# Mutating a nanobody against a Thermoprotei nucleotidyltransferase domain-containing protein

The target was a nucleotidyltransferase domain-containing protein from Thermoprotei.

Target sequence: MSINYYEVELEKVKEAVREVLEKYDYILIAVIFGSVLRRRIVRDVDIGIITSRPLAFRELTEIASQLEEKLSVEIDIVPLEEAPPLLRYKALSEGLIVINRDPKKYHYLLSEAFMELNDFEISLKMASKKPGVQ

Starting nanobody, numbered sequentially along the chain: QVQLQESGGGLVQAGGSLRLSCAASGTTNYFFNMGWYRQAPGKERELVASISFDGSTNYADSVKGRFTISRDNAKNTVYLQMNSLKPEDTAVYYCAVGPGMRSFSAEYYAYWGQGTQVTVSS

All structures and changes in binding were computed predictions, with nothing measured in the lab.

## CDR2 and the later part of CDR3

The first variant combined Ser52Arg, Asp54Asn and Tyr111Asn, and its predicted affinity fell far below that of the starting design. In the binder, Asp54 had rested against target Phe57, Tyr111 had grazed target Glu82, and Ser52 had lacked a steady partner. The variant could not be placed reliably on the target, so no new contacts explained the loss.

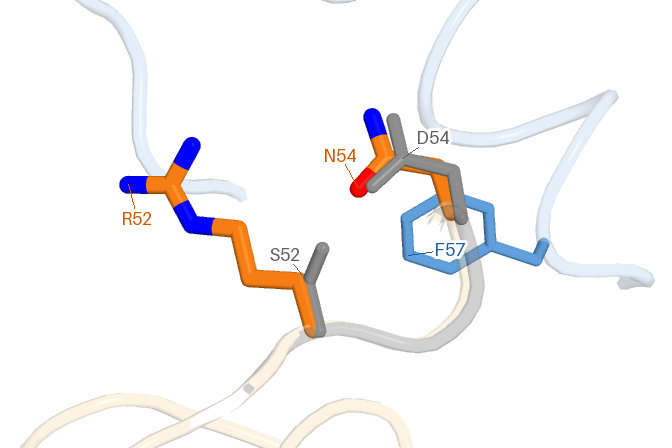
Ser52Arg and Asp54Asn laid onto the earlier pose near target Phe57, with old side chains gray, new ones orange and target residues blue. Each close-up shows one of several predicted models, with close polar atoms joined by dashes; the description keeps to bonds found in a majority of the models.

With Asn58Ser, Pro99Phe and Tyr108Lys, modelled binding appeared diminished. Binder Tyr108 had hydrogen-bonded to target Asp46 and lain against Val78 and Leu87, whereas the lysine found no lasting partner. Phe99 touched target Pro84 in place of Pro79, Ser58 only brushed target Met1, and the binder shifted. Removing a ring from a hydrophobic patch may have contributed.

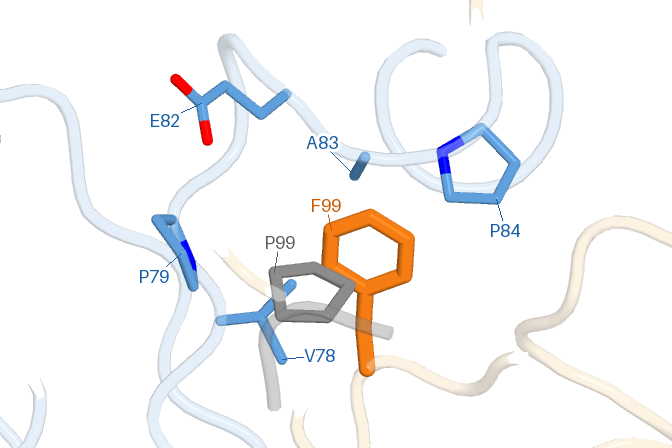
Pro99Phe beside target Val78, Pro79, Glu82, Ala83 and Pro84.

Upon Asp54Phe and Phe104Tyr, the complex was predicted to form far less readily. Binder Phe54 kept the contact with target Phe57 and added Thr61, while Tyr104 lost the phenylalanine's faint touch on target Arg43. Binder Asn29 also left target Pro54. These modest changes did not explain so large a decline.

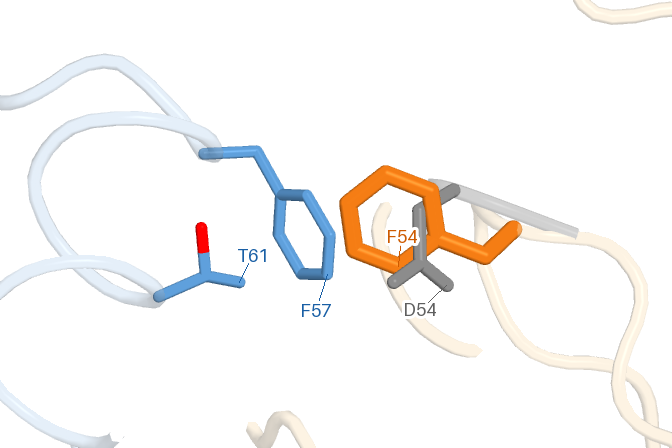
Asp54Phe with target Phe57 and Thr61.

The computed affinity of the Asn58Phe and Tyr108Arg variant declined relative to the starting design, still the best so far. Binder position 58 stayed against target Met1. Arg108 formed salt bridges with target Asp46 and Asp76 and kept Leu87, but gave up Val78. Charge pairing here may have been a poor substitute for aromatic packing.

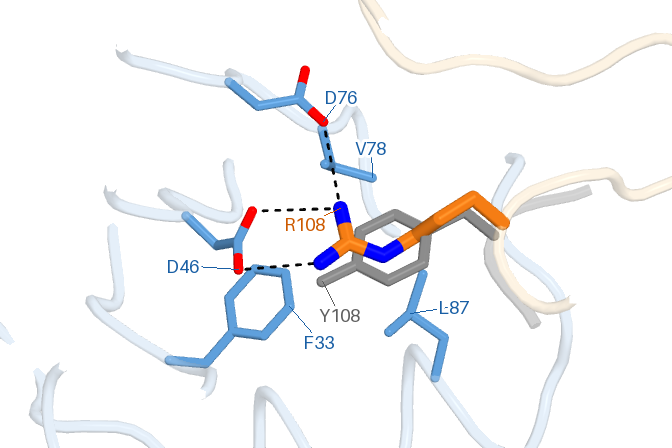
Tyr108Arg among target Phe33, Asp46, Asp76, Val78 and Leu87.

In the presence of Phe53Ile and Tyr109Glu, predicted binding appeared unaffected, and neither mutation was kept. Binder Ile53 met target Phe57 as the phenylalanine had. Tyr109 had only skimmed target Pro84, while Glu109 lay against target Leu87 and near the like charge of Asp46. The binder shifted, and its Arg102 exchanged a salt bridge to target Glu68 for one to Asp44, so gains and losses may have cancelled.

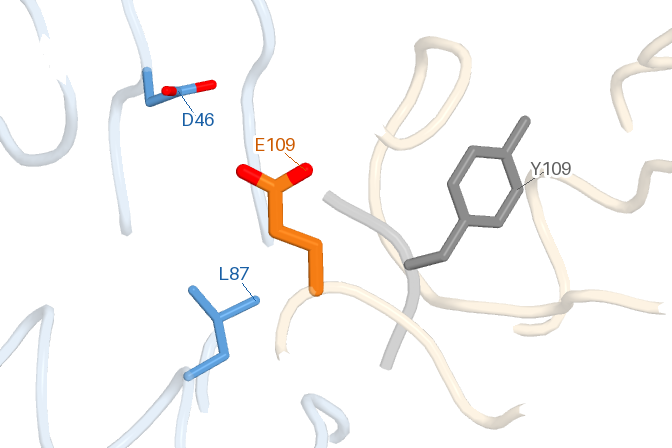
Tyr109Glu near target Asp46 and Leu87, with the old binder laid onto the new pose.

Upon Phe53Glu, Tyr108Phe and Ala110Ser, the modelled complex formed more readily, and this variant became the best design so far. Without its hydroxyl, binder residue 108 lost the hydrogen bond to target Asp46, but its ring nestled against Phe33, Asp46, Val78 and Leu87. Ser110 kept the contact with target Pro84 and added a hydrogen bond to the backbone of Glu82. Glu53 still leaned on target Phe57, now joined by binder Ser52 and Met101. A better-seated ring and the new hydrogen bond were plausible causes, though no mutation was tested alone. All three were carried forward.

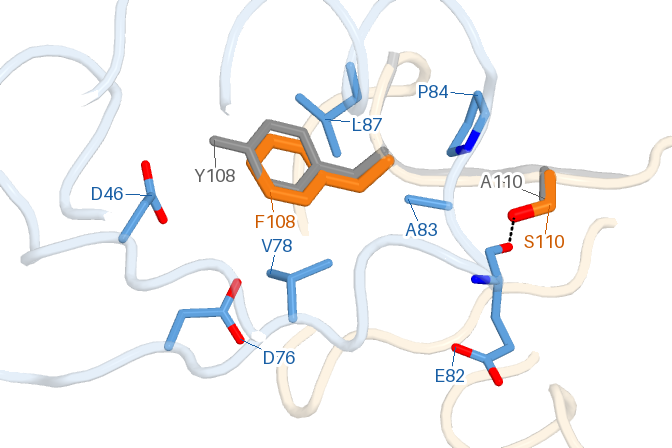
Tyr108Phe and Ala110Ser with target Asp46, Val78, Glu82, Pro84 and Leu87.

## CDR3 and the target's acidic patch

With Tyr30Phe, Phe108Lys and Tyr109Leu, predicted affinity dropped far below that of the best design so far. Binder Lys108 made salt bridges with target Asp44 and Asp46 but abandoned the ring's hydrophobic contacts. Leu109 took over target Val78 and Leu87, Phe30 stayed on target Glu82, and binder Ser110 lost its hydrogen bond. Once again, new salt bridges at position 108 accompanied a poorer result.

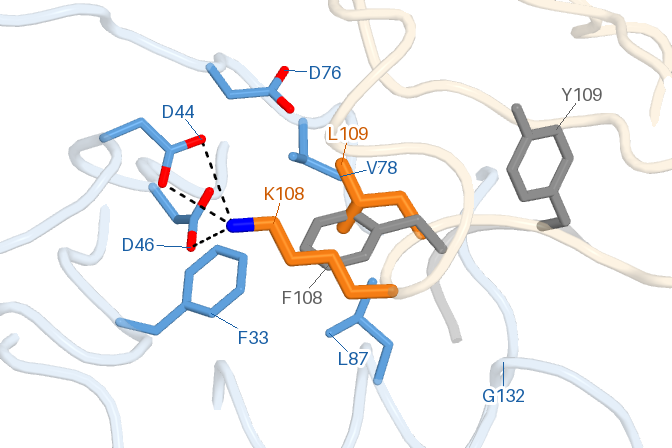
Phe108Lys and Tyr109Leu among target Phe33, Asp44, Asp46, Val78 and Leu87.

In the presence of Met101Ile and Ser105Arg, computed binding appeared unchanged, and the pair was not retained. The shorter, branched Ile101 kept target Phe57, Leu60, Thr61 and Ile77, along with its backbone hydrogen bond to Asp76, but no longer reached Ala64. Arg105 paired with target Asp46 where serine had made no steady contact, while binder Arg102 lost a salt bridge to target Glu74. These changes may have offset one another.

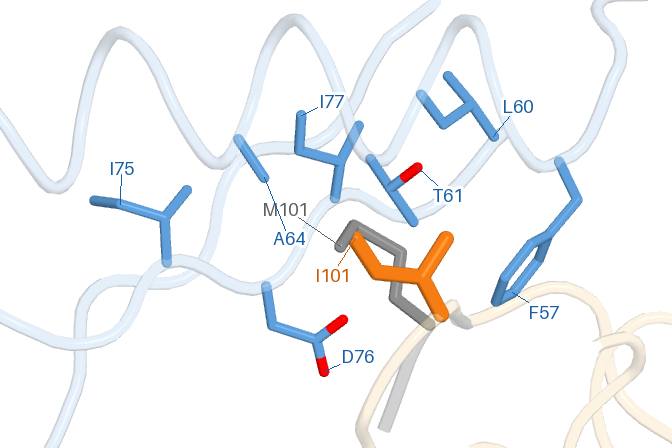
Met101Ile with target Phe57, Leu60, Thr61, Ala64, Asp76 and Ile77.

Upon Phe104Asn and Phe108Leu, the complex was expected to form less readily. Binder Asn104 hydrogen-bonded to target Asp44, which the phenylalanine had merely grazed. Leu108, however, made only glancing contact with target Asp76, Val78 and Leu87. This suggested that position 108 needed the reach and flat face of a ring as well as hydrophobicity.

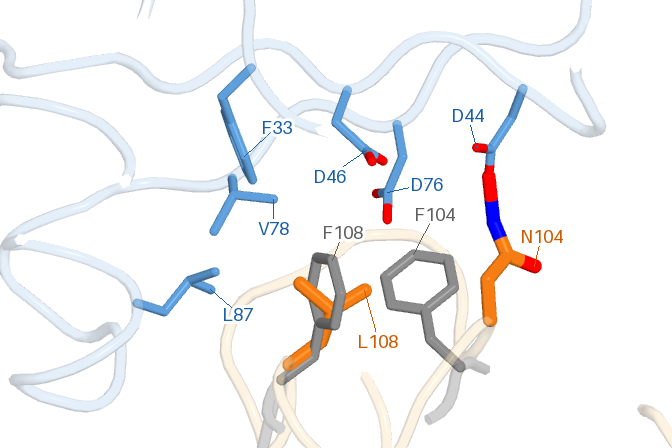
Phe108Leu and Phe104Asn near target Phe33, Asp44, Asp76, Val78 and Leu87.

The predicted affinity of the Arg102Phe and Phe104Lys variant improved over the best design so far, and both mutations were carried forward. Binder Arg102 had formed salt bridges with target Glu68 and Glu74 and a hydrogen bond to the backbone of Ile75. Phe102 instead lay across target Asp44, Glu74, Ile75 and Asp76. Lys104 replaced a scarcely engaged ring with salt bridges to target Asp44, Asp46 and Asp76. In effect, a ring and a positive charge traded places, probably putting the charge where clustered carboxylates could share it.

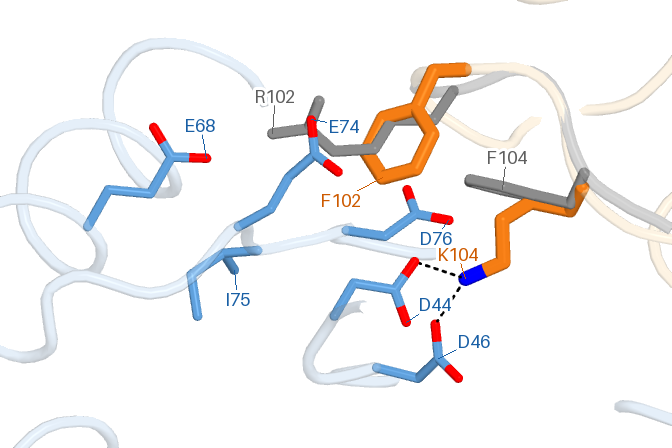
Arg102Phe and Phe104Lys with target Asp44, Asp46, Glu68, Glu74, Ile75 and Asp76.

## Around target Phe57, Glu82 and Leu87

With Asn29Phe, Tyr30Asn and Phe32Ile, modelled binding appeared greatly diminished. Binder Asn29 and Tyr30 had rested on target Glu82, and Phe32 had covered target Ala56, Phe57 and Leu60. No dependable arrangement of the complex emerged, so a need for the original CDR1 rings remained an inference.

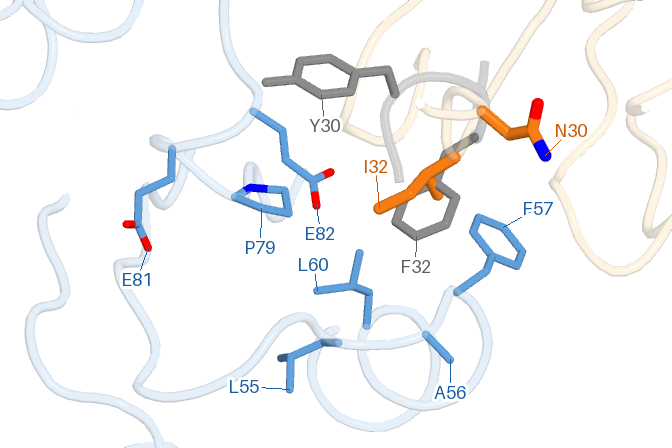
Phe32Ile and Tyr30Asn with target Ala56, Phe57, Leu60 and Glu82.

Upon Asp54Tyr and Phe108Ala, the complex was predicted to form far less readily. Its geometry was uncertain, but an alanine methyl could hardly have filled the space of binder Phe108 against target Phe33, Asp46, Val78 and Leu87. The tyrosine might also have hurt, since it put a ring where binder Asp54 had met target Phe57, as the earlier Asp54Phe had done.

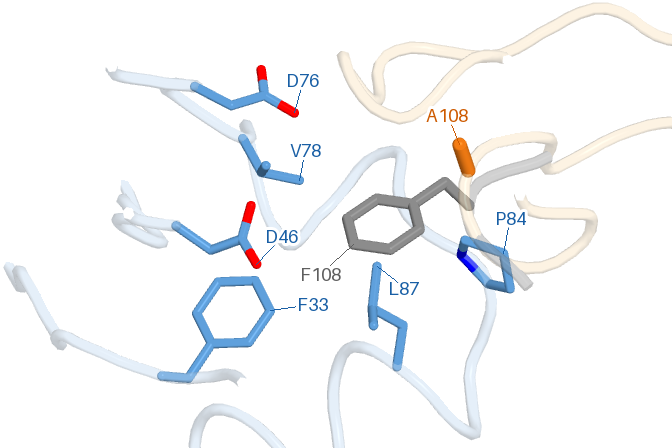
Phe108Ala laid onto the earlier pose beside target Phe33, Asp46, Val78 and Leu87.

Computed affinity declined steeply for the Tyr30Lys, Glu107Ile and Tyr109Leu variant. Binder Glu107 had touched target Leu87 and formed a salt bridge with Lys90, which isoleucine could not reproduce. Tyr30 had lain against target Glu82, and Tyr109 had brushed target Pro84. With no trustworthy placement of the variant, the lost salt bridge was only one candidate cause.

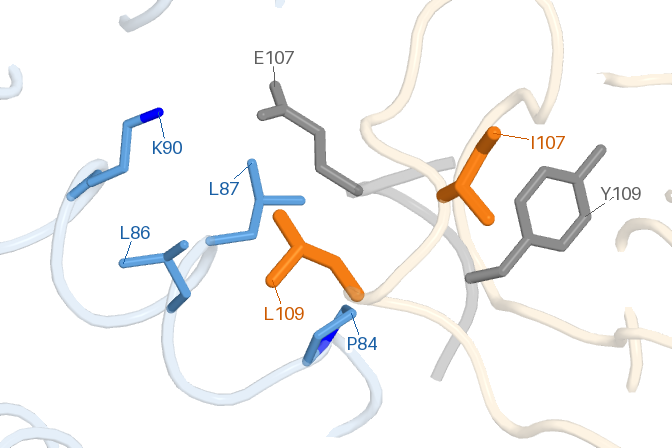
Tyr109Leu and Glu107Ile laid onto the earlier pose near target Pro84, Leu86, Leu87 and Lys90.

## Along the target strand at Asp76

In the presence of Asn29Phe, Glu53Phe and Phe102Arg, predicted binding appeared much weaker. Binder positions 29 and 53 kept their respective target partners, Glu82 and Phe57. Arg102 gave up target Asp44 but regained its salt bridge to Glu68 and its hydrogen bond to the Ile75 backbone. The contacts did not account for the size of the loss, although two of the mutations reversed parts of earlier improvements.

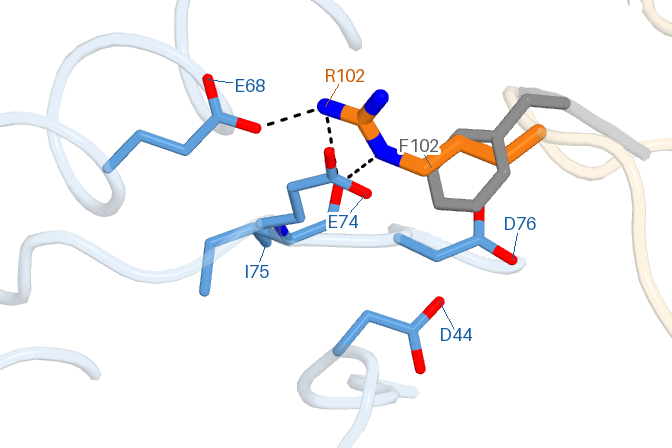
Phe102Arg among target Asp44, Glu68, Glu74, Ile75 and Asp76.

When Met101Ile and Ser105Arg were tried on the newer background, the modelled complex formed about as readily as with the best design so far, which stayed in place. Binder Arg105 again paired with target Asp46. Ile101 kept target Phe57, Leu60 and Thr61 but lost Ala64, Ile77 and the backbone hydrogen bond to Asp76, while binder Phe102 left target Asp44 and Ile75. The added salt bridge may have balanced the thinner packing.

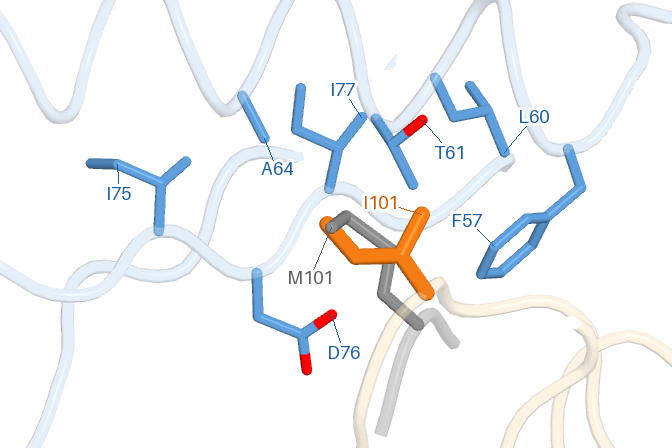
Met101Ile beside target Phe57, Leu60, Thr61, Ala64, Asp76 and Ile77.

The Lys104Leu and Tyr109Arg variant's predicted affinity fell far below that of the best design so far. Leucine removed the charge that had linked binder position 104 to target Asp44, Asp46 and Asp76, and arginine replaced a tyrosine that had hardly met target Pro84. The lost salt bridges were a likely contributor, but the variant's position on the target was too uncertain to show new contacts.

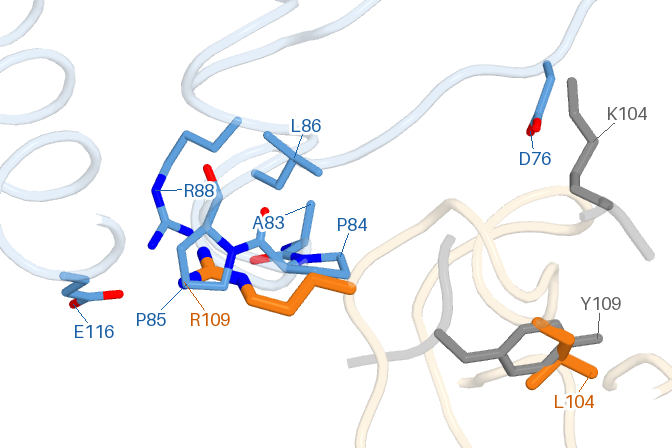
Lys104Leu and Tyr109Arg laid onto the earlier pose with target Asp76, Pro84, Leu86 and Arg88.

## CDR1 and the start of CDR3

With Tyr30Leu and Gly100Tyr, computed binding appeared sharply reduced. Binder Tyr30 had contacted target Glu82, and Gly100 had sat just within reach of target Asp76 and Ile77. A tyrosine there might have crowded the strand or restricted a backbone shape open to glycine, but no reliable structure was obtained to support either idea.

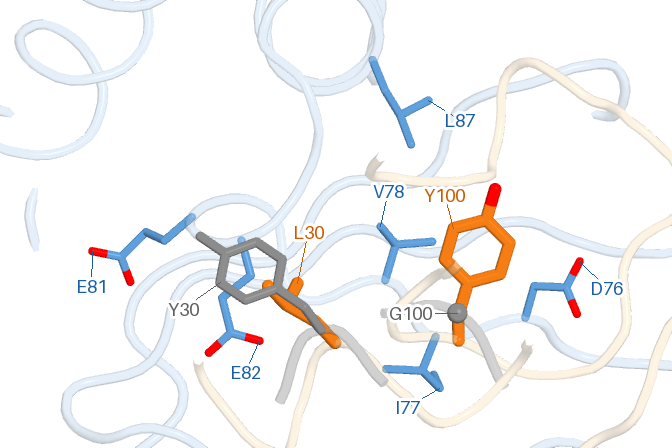
Gly100Tyr and Tyr30Leu with target Asp76, Ile77, Val78 and Glu82.

Upon Tyr30Phe and Phe32Asn, the complex was expected to form much less readily. Binder Phe30 stayed against target Glu82, but the small, polar Asn32 retained only target Phe57, losing Ala56 and Leu60. The binder shifted, and both its Phe102 and Lys104 lost their interactions with target Asp44. The ring at position 32 may therefore have helped hold CDR3 in register, though a role for the Tyr30 hydroxyl could not be excluded.

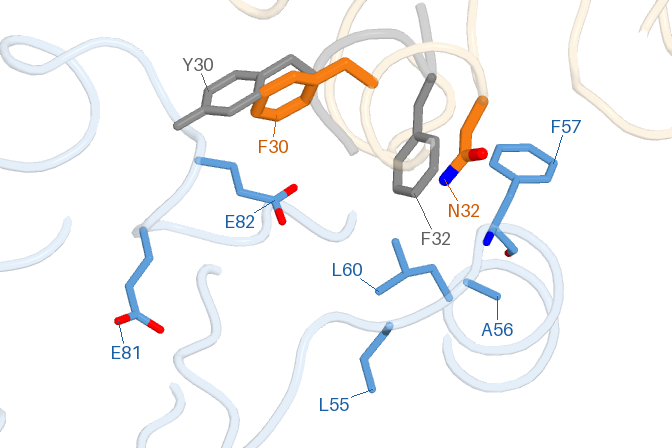
Phe32Asn and Tyr30Phe near target Ala56, Phe57, Leu60 and Glu82.

## The whole interface

The best design overall carried Phe53Glu, Arg102Phe, Phe104Lys, Tyr108Phe and Ala110Ser, and was predicted to bind far better than the starting nanobody, with a confidently modelled interface.

Final sequence: QVQLQESGGGLVQAGGSLRLSCAASGTTNYFFNMGWYRQAPGKERELVASISEDGSTNYADSVKGRFTISRDNAKNTVYLQMNSLKPEDTAVYYCAVGPGMFSKSAEFYSYWGQGTQVTVSS

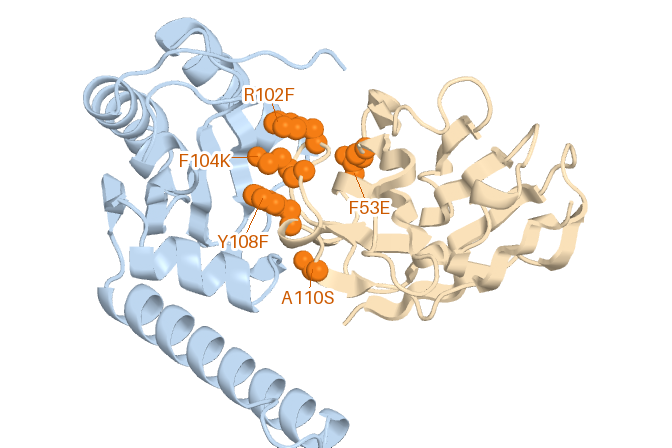
The final complex, with the target pale blue, the binder pale orange and side chains that differ from the start as orange spheres.

The predictions favored an interface carried mainly by CDR3, with rings and charges in distinct places. In the binder, that meant phenylalanine at 108 against target Phe33, Val78 and Leu87, lysine at 104 among target Asp44, Asp46 and Asp76, and phenylalanine at 102 along target Glu74 to Asp76. A small hydrogen-bonding serine at 110 suited the backbone of target Glu82. Binder Phe32 and a hydrophobic residue at 101 covered target Phe57 and Leu60, while binder Glu107 paired with target Lys90. Binder position 53 reached target Phe57 with aromatic, aliphatic or acidic side chains.

The predictions disfavored variants with a positive or smaller side chain at binder position 108, a ring at 54 or 100, replacements for Tyr30 or Phe32, or loss of the charge on Lys104 or Glu107. Because mutations always came in groups, each of these preferences was an inference. Extra salt bridges were no guarantee of better predicted binding: the favored design reached the target's acidic patch while keeping its aromatic packing intact.